User: The target is a DUF6883 domain-containing protein from Planctomycetota: MPIPDAERAVVDDAKVRDYLLNLGHPDGGSKAIWFHSLGYTRDDWHYLAADLLAIAMNCDGFDTETTRFGVKYKASGSVGRPNHYPGLVRTVWIVEDNDPPRLVTAYPDDKQ

The starting antibody Fv, with heavy (HC) and light (LC) chains each numbered sequentially, is: VH: QITLKESGPTLVKPTQTLTLTCTFSGFSLSTPGVELSWIRQPPGKALEWLASIDGRKPNDYNPSLKSRLTVTKDTSKNQVVLTMTNMDPVDTATYYCARDSLAGEVYWGQGTLVTVSS VL: DIQMTQSPSSLSTSVGDRVTITCRASQDVESRLAWYQQKPGKAPKLLIYDADVLQSGVASRFSGSGSGTDFTFTISSLQPEDVATYFCQQDLLGLATFGQGTKLEIK

Structure prediction before any mutation:
């Protein structure tokens, strides 16, 4: 069951390129190490962006969490580039008011 | 690199108003989902949340202290100011500012001890 | 107002032992729960957020579980550097409250 309004979901270019794939980012550096191990590169950031969007559209259920900014949706899915073993990623999305779901972060899902 | 630092007086007399400044770098309160909070800890006691401020929504205040608290920001200086009126010796505590985000990434300042005594 | 109750208030155990600390919320806080470590004279350090997500740079021996009102924090194998006070915190709707803390010592 996909995230509500998943067809409108937004992944900001900078979120992927400058945070999730940026080894030097103070918040995102360890996430970047993990995504690089799956074959993603900063130069080809759009492959990760597309794969994260696909999780919102195709996930098998999701968890919710209420925040003062809106509702967070958490959904997991498999990602990875060709010739790499796939990894299970947990994506976090925020829905504020009438806005589309927006990617907040993504990290390895250790529960599987 | 994200940093936060609290500054202001370390000694305040009962009934006076406390003013503390949090100076931060490495982030902007204009970023959606980012907020700054003031938290205090009396010596040997639990942390107590005081207030939160972000770039867009009204401030949140601890209901038990709301009448005594005001938080303002100056985004051009990367500063947030806490004002707390009618200080009492029970308000003696280490005061922290902290930055939180929707991604769960939290950073704390080193804290500043404020003693309230005659 | 959401009250957080931790158990136990203090704990003394041996290096290598499994440590379990619980936190109970007075009402449903979903998964809006964090666990902090605090050493004397230092600011709190976030270990776990969203009930079970390990903060970046935090050792894998730390874990969290639970949702709603009952939450558990675990150290799988206690190390000497883990001597500290541990707090839970909820922030449902942005109105944060903290547990009273659990002081952890080594025998």
């Amino acid at each position: 069951m996909p995230i509500p309004d998943a067809e409108r979901a937004v992944v900001d270019d900078a979120k992927v390129r400058d945070y999730l794939l940026n080894l030097g980012h103070p918040d995102g550096g360890s996430k970047a190490i993990w995504f690089h191990s799956l074959g993603y590169t900063r130069d080809d950031w759009h492959y990760l962006a597309a794969d994260l969007l696909a999780i919102a559209m195709n996930c098998d259920g999701f968890d919710t969490e209420t925040t003062r900014f809106g509702v967070k949706y958490k959904a997991s899915g498999s990602v990875g580039r060709p010739n790499h073993y796939p990894g299970l990623v947990r994506t976090v999305w925020i829905v504020e008011d009438n806005d589309p779901p927006r990617l907040v972060t993504a990290y390895p899902d250790d529960k599987q | 690199q994200i940093t936060l630092k609290e500054s202001g007086p370390t000694l305040v007399k009962p009934t006076q108003t406390l003013t503390l400044t949090c100076t931060f770098s490495g982030f902007s309160l204009s970023t959606p989902g980012v907020e700054l909070s003031w938290i205090r800890q009396p010596p040997g006691k639990a942390l107590e949340w005081l207030a939160s401020i972000d770039g867009r929504k009204p401030n949140d205040y601890n209901p038990s202290l709301k009448s005594r608290l005001t938080v303002t920001k100056d985004t051009s200086k990367n500063q947030v100011v806490l004002t707390m009126t009618n200080m009492d010796p029970v308000d003696t505590a280490t005061y922290y500012c902290a930055r939180d985000s929707l991604a769960g990434e939290v950073y704390w300042g080193q804290g500043t001890l404020v003693t309230v005594s005659s | 107002d959401i009250q957080m109750t931790q158990s136990p208030s203090s704990l003394s155990t041996s290096v290598g032992d499994r440590v379990t600390i619980t936190c109970r919320a007075s009402q449903d806080v979903e998964s809006r729960l964090a666990w902090y470590q605090q050493k004397p004279g230092k600011a709190p350090k976030l270990l776990i957020y969203d009930a079970d997500v390990l903060q970046s740079g935090v050792a894998s021996r730390f874990s969290g579980s639970g949702s709603g009102t009952d939450f558990t924090f675990t150290i799988s194998s206690l190390q000497p550097e883990d001597v500290a006070t541990y707090f839970c915190q909820q922030d449902l709707l942005g109105l944060a409250t903290f547990g009273q803390g659990t002081k952890l010592e080594i025998k």

Expert: All structures and binding changes here are computational predictions, not measurements.

User: Is the interaction with the target likely to be reinforced by LC S31A?

Expert: No, it is likely left as is, so the starting sequence remains the working design. Serine and alanine both just graze target Glu65, suggesting that this CDR-L1 hydroxyl contributes little.

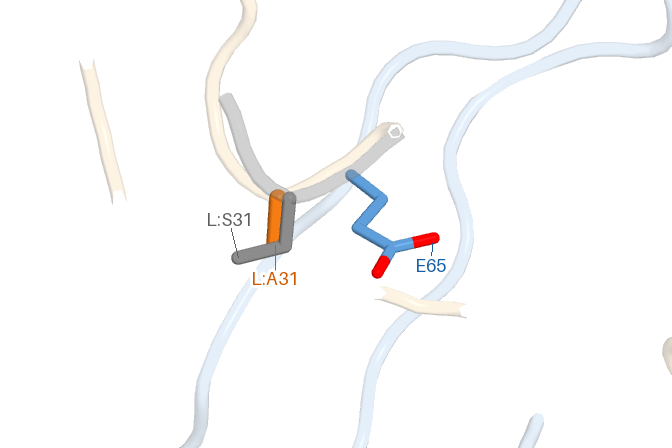
LC S31A near target Glu65, with the old side chain gray, the new one orange and target residues blue. In every panel, a dashed line is a polar contact in that particular model; only those that persist from model to model count as bonds in the text.

User: Suppose HC R99K and LC E30Y are introduced together. What happens to binding?

Expert: It probably weakens sharply. HC Arg99 forms a salt bridge with target Asp27, and LC Glu30 hydrogen-bonds to the side chain and backbone of target Thr66. Shorter lysine or bulkier tyrosine could upset these bonds, but the mutant has no reliable modelled complex, and neither swap can be singled out.

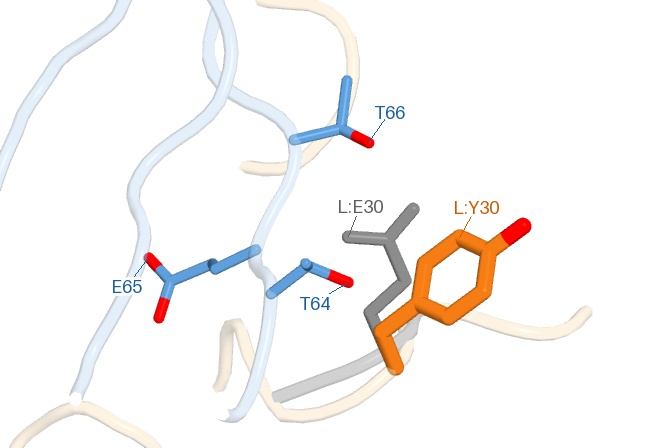
LC E30Y overlaid on the earlier pose, beside target Thr64, Glu65 and Thr66.

User: Is HC E105W harmful or helpful?

Expert: Very harmful, the prediction suggests. HC Glu105, in CDR-H3, hydrogen-bonds to target Tyr19 and pairs with target Lys31, despite lying near the like-charged target Asp27. The mutant cannot be placed with confidence; a large, neutral ring probably suits this polar site poorly.

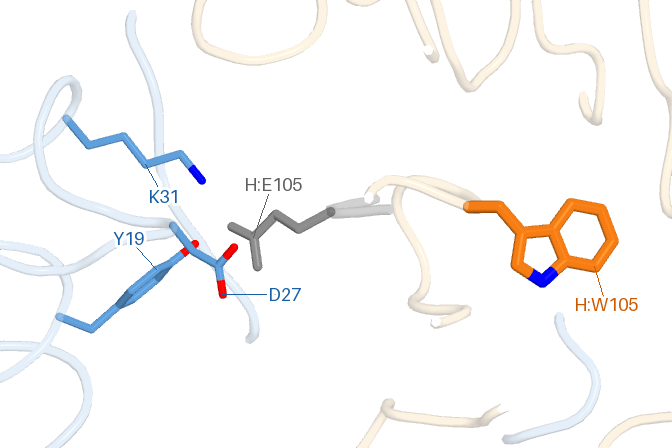
HC E105W overlaid on the earlier pose, beside target Tyr19, Asp27 and Lys31.

User: Does HC L102F with LC G94Y give the target a stronger partner than the working design?

Expert: No, a much weaker one is predicted. HC Leu102 nestles among target Thr67, Phe69, Lys72, Ile94 and Val104, while LC Gly94 in CDR-L3 only brushes target Arg68. Either new ring might crowd the interface, though the mutant's placement is too uncertain to tell.

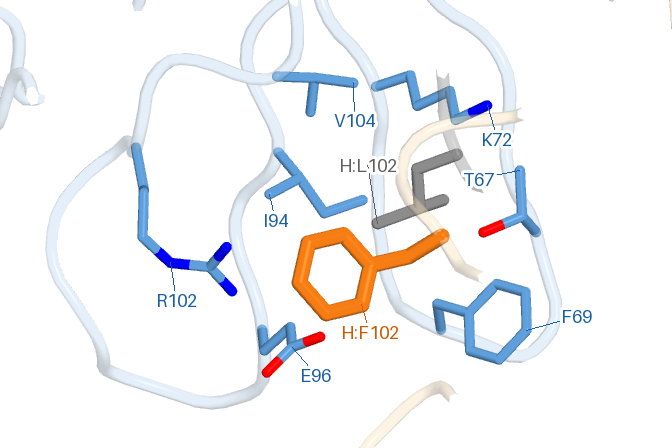
HC L102F among target Thr67, Phe69, Lys72, Ile94 and Val104.

User: Does LC S56T improve or worsen binding?

Expert: Neither; it looks neutral in the model and is not kept. The CDR-L2 serine hydrogen-bonds to target Ser30, whereas threonine only skims target Asp27 and Ser30. That bond seems dispensable.

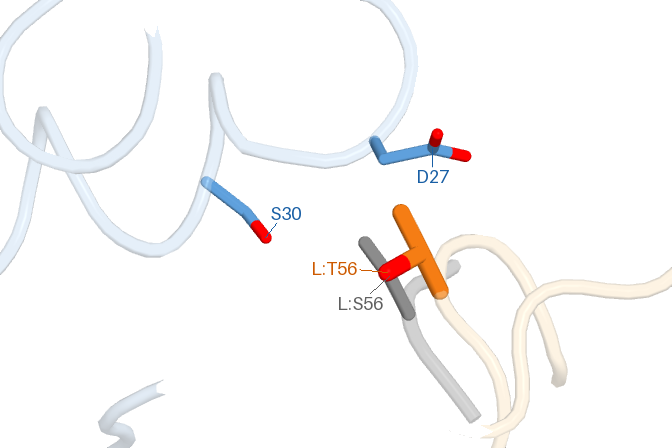
LC S56T near target Asp27 and Ser30.

User: Is HC G33L likely to reinforce the interaction?

Expert: Yes, it is likely reinforced, and this mutant becomes the working design. Glycine in CDR-H1 hardly reaches target Phe69, but leucine rests against both Phe69 and Ile94, plausibly burying more hydrophobic surface. The LC also gains packing against target Glu65 and Thr67.

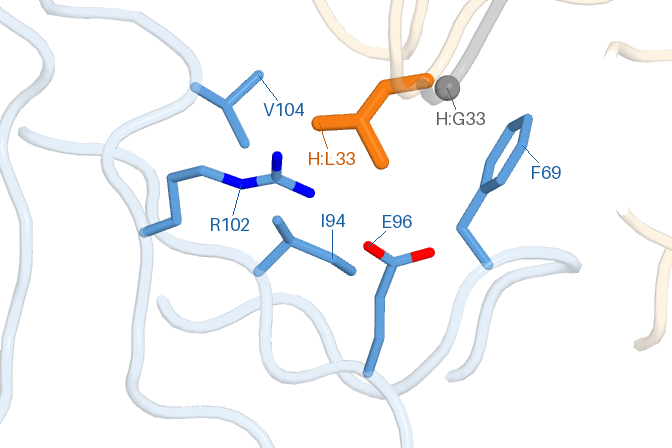
HC G33L near target Phe69, Ile94 and Val104.

User: Suppose HC A103Y is introduced. What happens to binding?

Expert: It probably weakens. The CDR-H3 alanine sits against target Thr105, while tyrosine contacts target Tyr19 and Val104 instead. HC Glu105 loses its hydrogen bond and packing with that Tyr19, and HC Asp54 loses contact with target Phe69. The ring appears to displace more useful interactions than it adds.

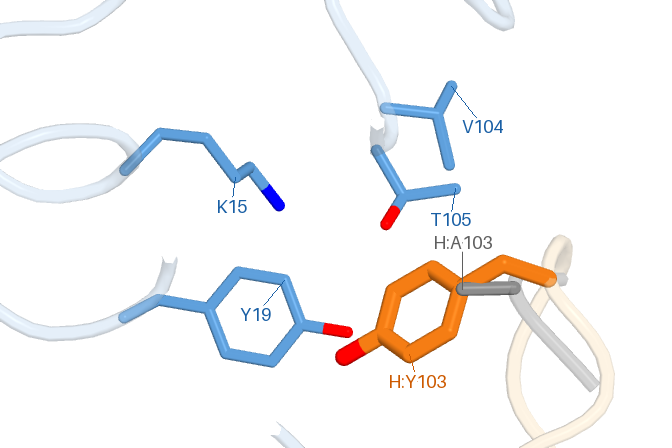
HC A103Y near target Tyr19, Val104 and Thr105.

User: Is HC S101T harmful or helpful?

Expert: Helpful, according to the prediction, so it joins the working design. Neither residue touches the target steadily, leaving no direct explanation. Elsewhere, HC Ile2 and HC Tyr107 gain contacts with target Pro26, while some packing against target Asp27, Lys72 and Ile94 is lost. Branched threonine may subtly reshape CDR-H3.

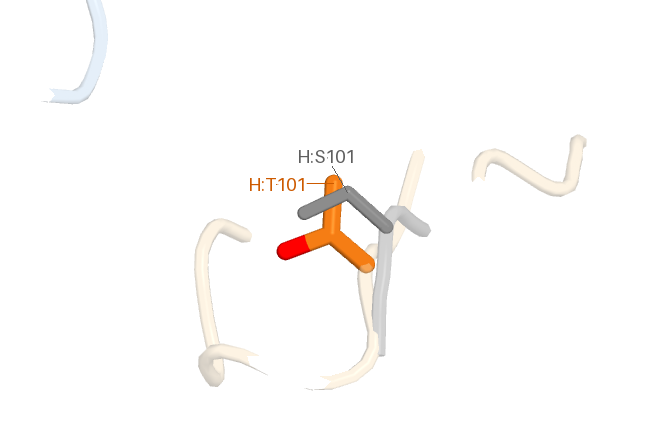
HC S101T, with no target residue close enough to draw.

User: Does HC L33G give the target a stronger partner?

Expert: No, a weaker one is expected, so leucine stays. Returning to glycine gives up the packing against target Phe69, which supports the value of a substantial side chain here.

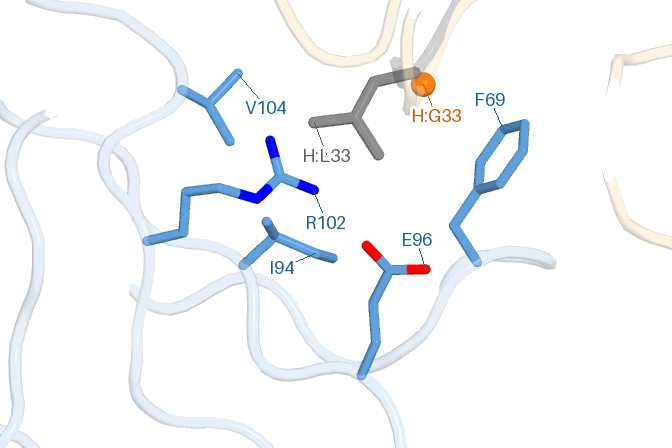
HC L33G near target Phe69, Ile94 and Val104.

User: Do HC L33Y and HC Y107R together improve or worsen binding?

Expert: They improve predicted binding, and both enter the working design. HC Tyr33 keeps leucine's contact with target Phe69, regains target Ile94 and hydrogen-bonds to target Glu96. HC Arg107, in CDR-H3, preserves the hydrogen bond to target Pro26's backbone and adds a salt bridge with target Asp27. Both look chemically well matched, but their contributions cannot be separated.

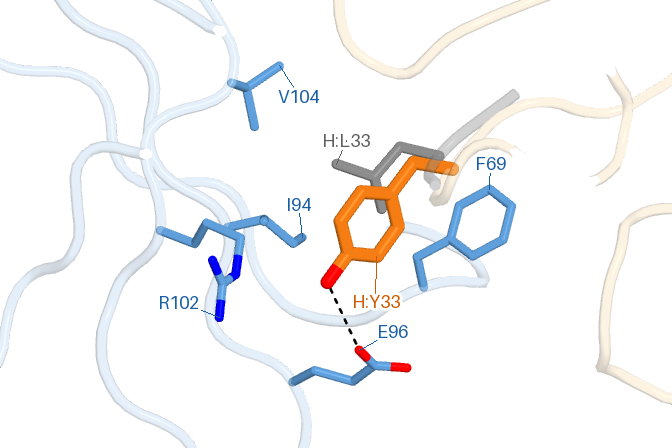
HC L33Y near target Phe69, Ile94 and Glu96.

User: Is the interaction likely to be reinforced by HC E35N with HC E105Y?

Expert: No, it is likely undermined severely, and no trustworthy complex emerges. HC Glu35 in CDR-H1 pairs with target Arg68, and HC Glu105 with target Lys31. Both replacements are neutral, so lost charge pairing may be responsible, as may tyrosine's bulk.

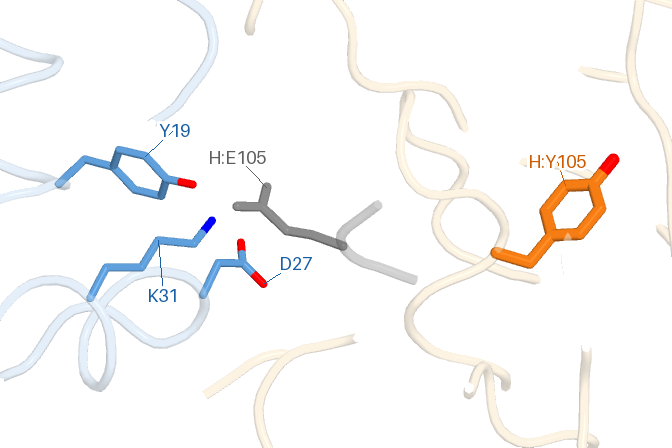
HC E105Y overlaid on the earlier pose, beside target Tyr19, Asp27 and Lys31.

User: Suppose the binder carries LC Y49F. What happens to binding?

Expert: Probably little change at all, and the working design stands. This framework tyrosine only grazes target Tyr107, and phenylalanine makes no lasting contact, so the hydroxyl seems unimportant in the model.

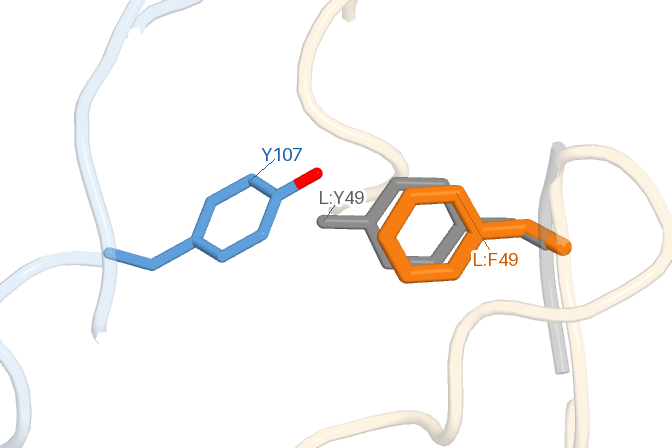
LC Y49F near target Tyr107.

User: Is HC R99N with LC D50K harmful or helpful?

Expert: It is predicted to be very harmful. Asparagine cannot keep HC Arg99's salt bridge to target Asp27. LC Asp50, in CDR-L2, pairs with target Lys72 and Lys74, which would probably repel an incoming lysine. The mutant's binding geometry is unresolved, and either swap could be to blame.

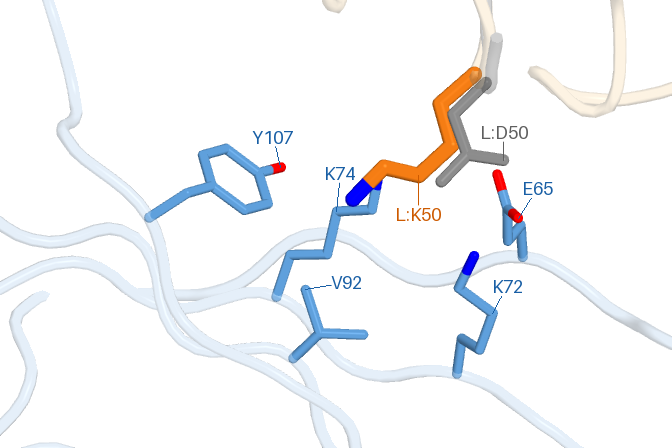
LC D50K overlaid on the earlier pose, beside target Glu65, Lys72 and Lys74.

User: Does HC A103S with HC E105V give the target a stronger partner?

Expert: No, the model indicates a far weaker one, without a dependable placement. Serine adds polarity where HC Ala103 meets target Thr105, and valine cannot reproduce HC Glu105's polar bonds to target Tyr19 and Lys31. Losing that acid fits the earlier setbacks, though serine may contribute too.

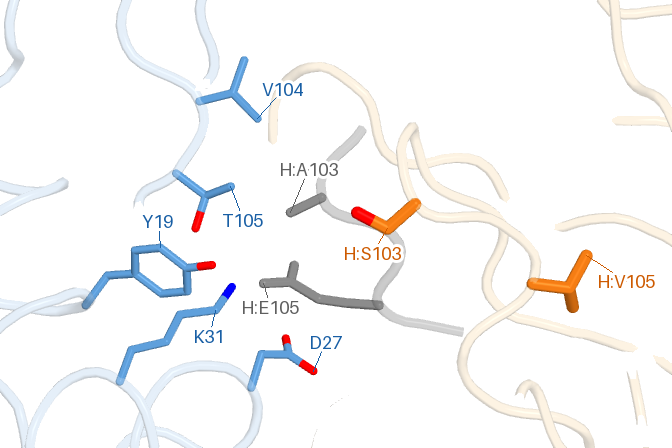
HC E105V and HC A103S overlaid on the earlier pose, beside target Tyr19, Lys31 and Thr105.

User: Does HC E105D improve or worsen binding?

Expert: Neither; predicted binding is about the same, so glutamate stays. The shorter aspartate loses the salt bridge to target Lys31 and the packing against target Tyr19, yet keeps the Tyr19 hydrogen bond. An acid that makes this bond may matter more than the salt bridge itself.

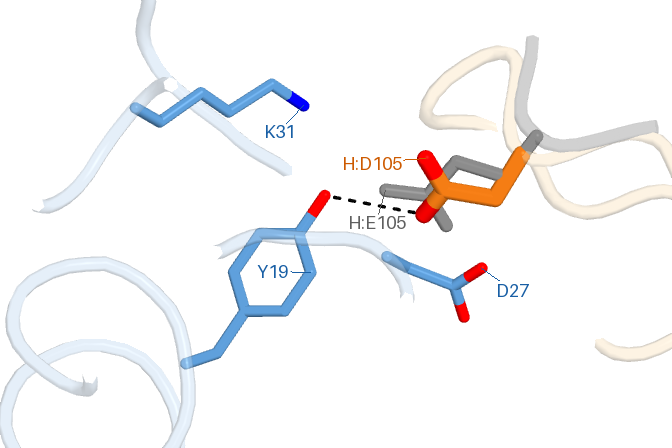
HC E105D near target Tyr19, Asp27 and Lys31.

User: Which design comes out best overall?

Expert: The one carrying HC G33Y, HC S101T and HC Y107R, which has a confidently modelled interface and is predicted to bind far better than the start: VH: QITLKESGPTLVKPTQTLTLTCTFSGFSLSTPYVELSWIRQPPGKALEWLASIDGRKPNDYNPSLKSRLTVTKDTSKNQVVLTMTNMDPVDTATYYCARDTLAGEVRWGQGTLVTVSS VL: DIQMTQSPSSLSTSVGDRVTITCRASQDVESRLAWYQQKPGKAPKLLIYDADVLQSGVASRFSGSGSGTDFTFTISSLQPEDVATYFCQQDLLGLATFGQGTKLEIK

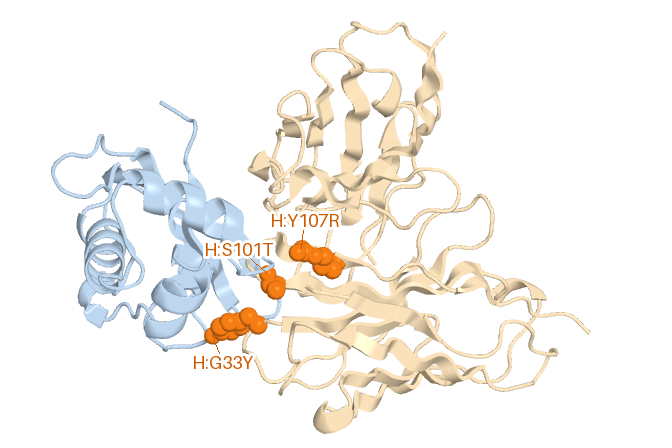
The final complex, with the target pale blue, the binder pale orange and side chains that differ from the start as orange spheres.

User: What does this target want from a binder?

Expert: The predictions favor covering the hydrophobic patch around target Phe69 and Ile94 with HC Leu102 and a sizeable residue at HC 33. Leucine helps there, and the best design combines tyrosine, which also reaches target Glu96, with HC Arg107. Threonine is preferred to serine at HC 101, apparently for indirect reasons.

Around that patch, they favor complementary charges: HC Arg99 and HC Arg107 for target Asp27, HC Glu35 and HC Asp60 for target Arg68, and LC Asp50 for target Lys72 and Lys74. LC Glu30 adds hydrogen bonds to target Thr66. These roles rest on modelled contacts and, for some, paired swaps. Single swaps support glutamate or aspartate at HC 105, facing target Tyr19.

The predictions argue against glycine at HC 33, tyrosine at HC 103 and aromatic or hydrophobic replacements at HC 105. Paired swaps also suggest caution about reversing the charge at LC 50 or adding rings at HC 102, LC 30 and LC 94.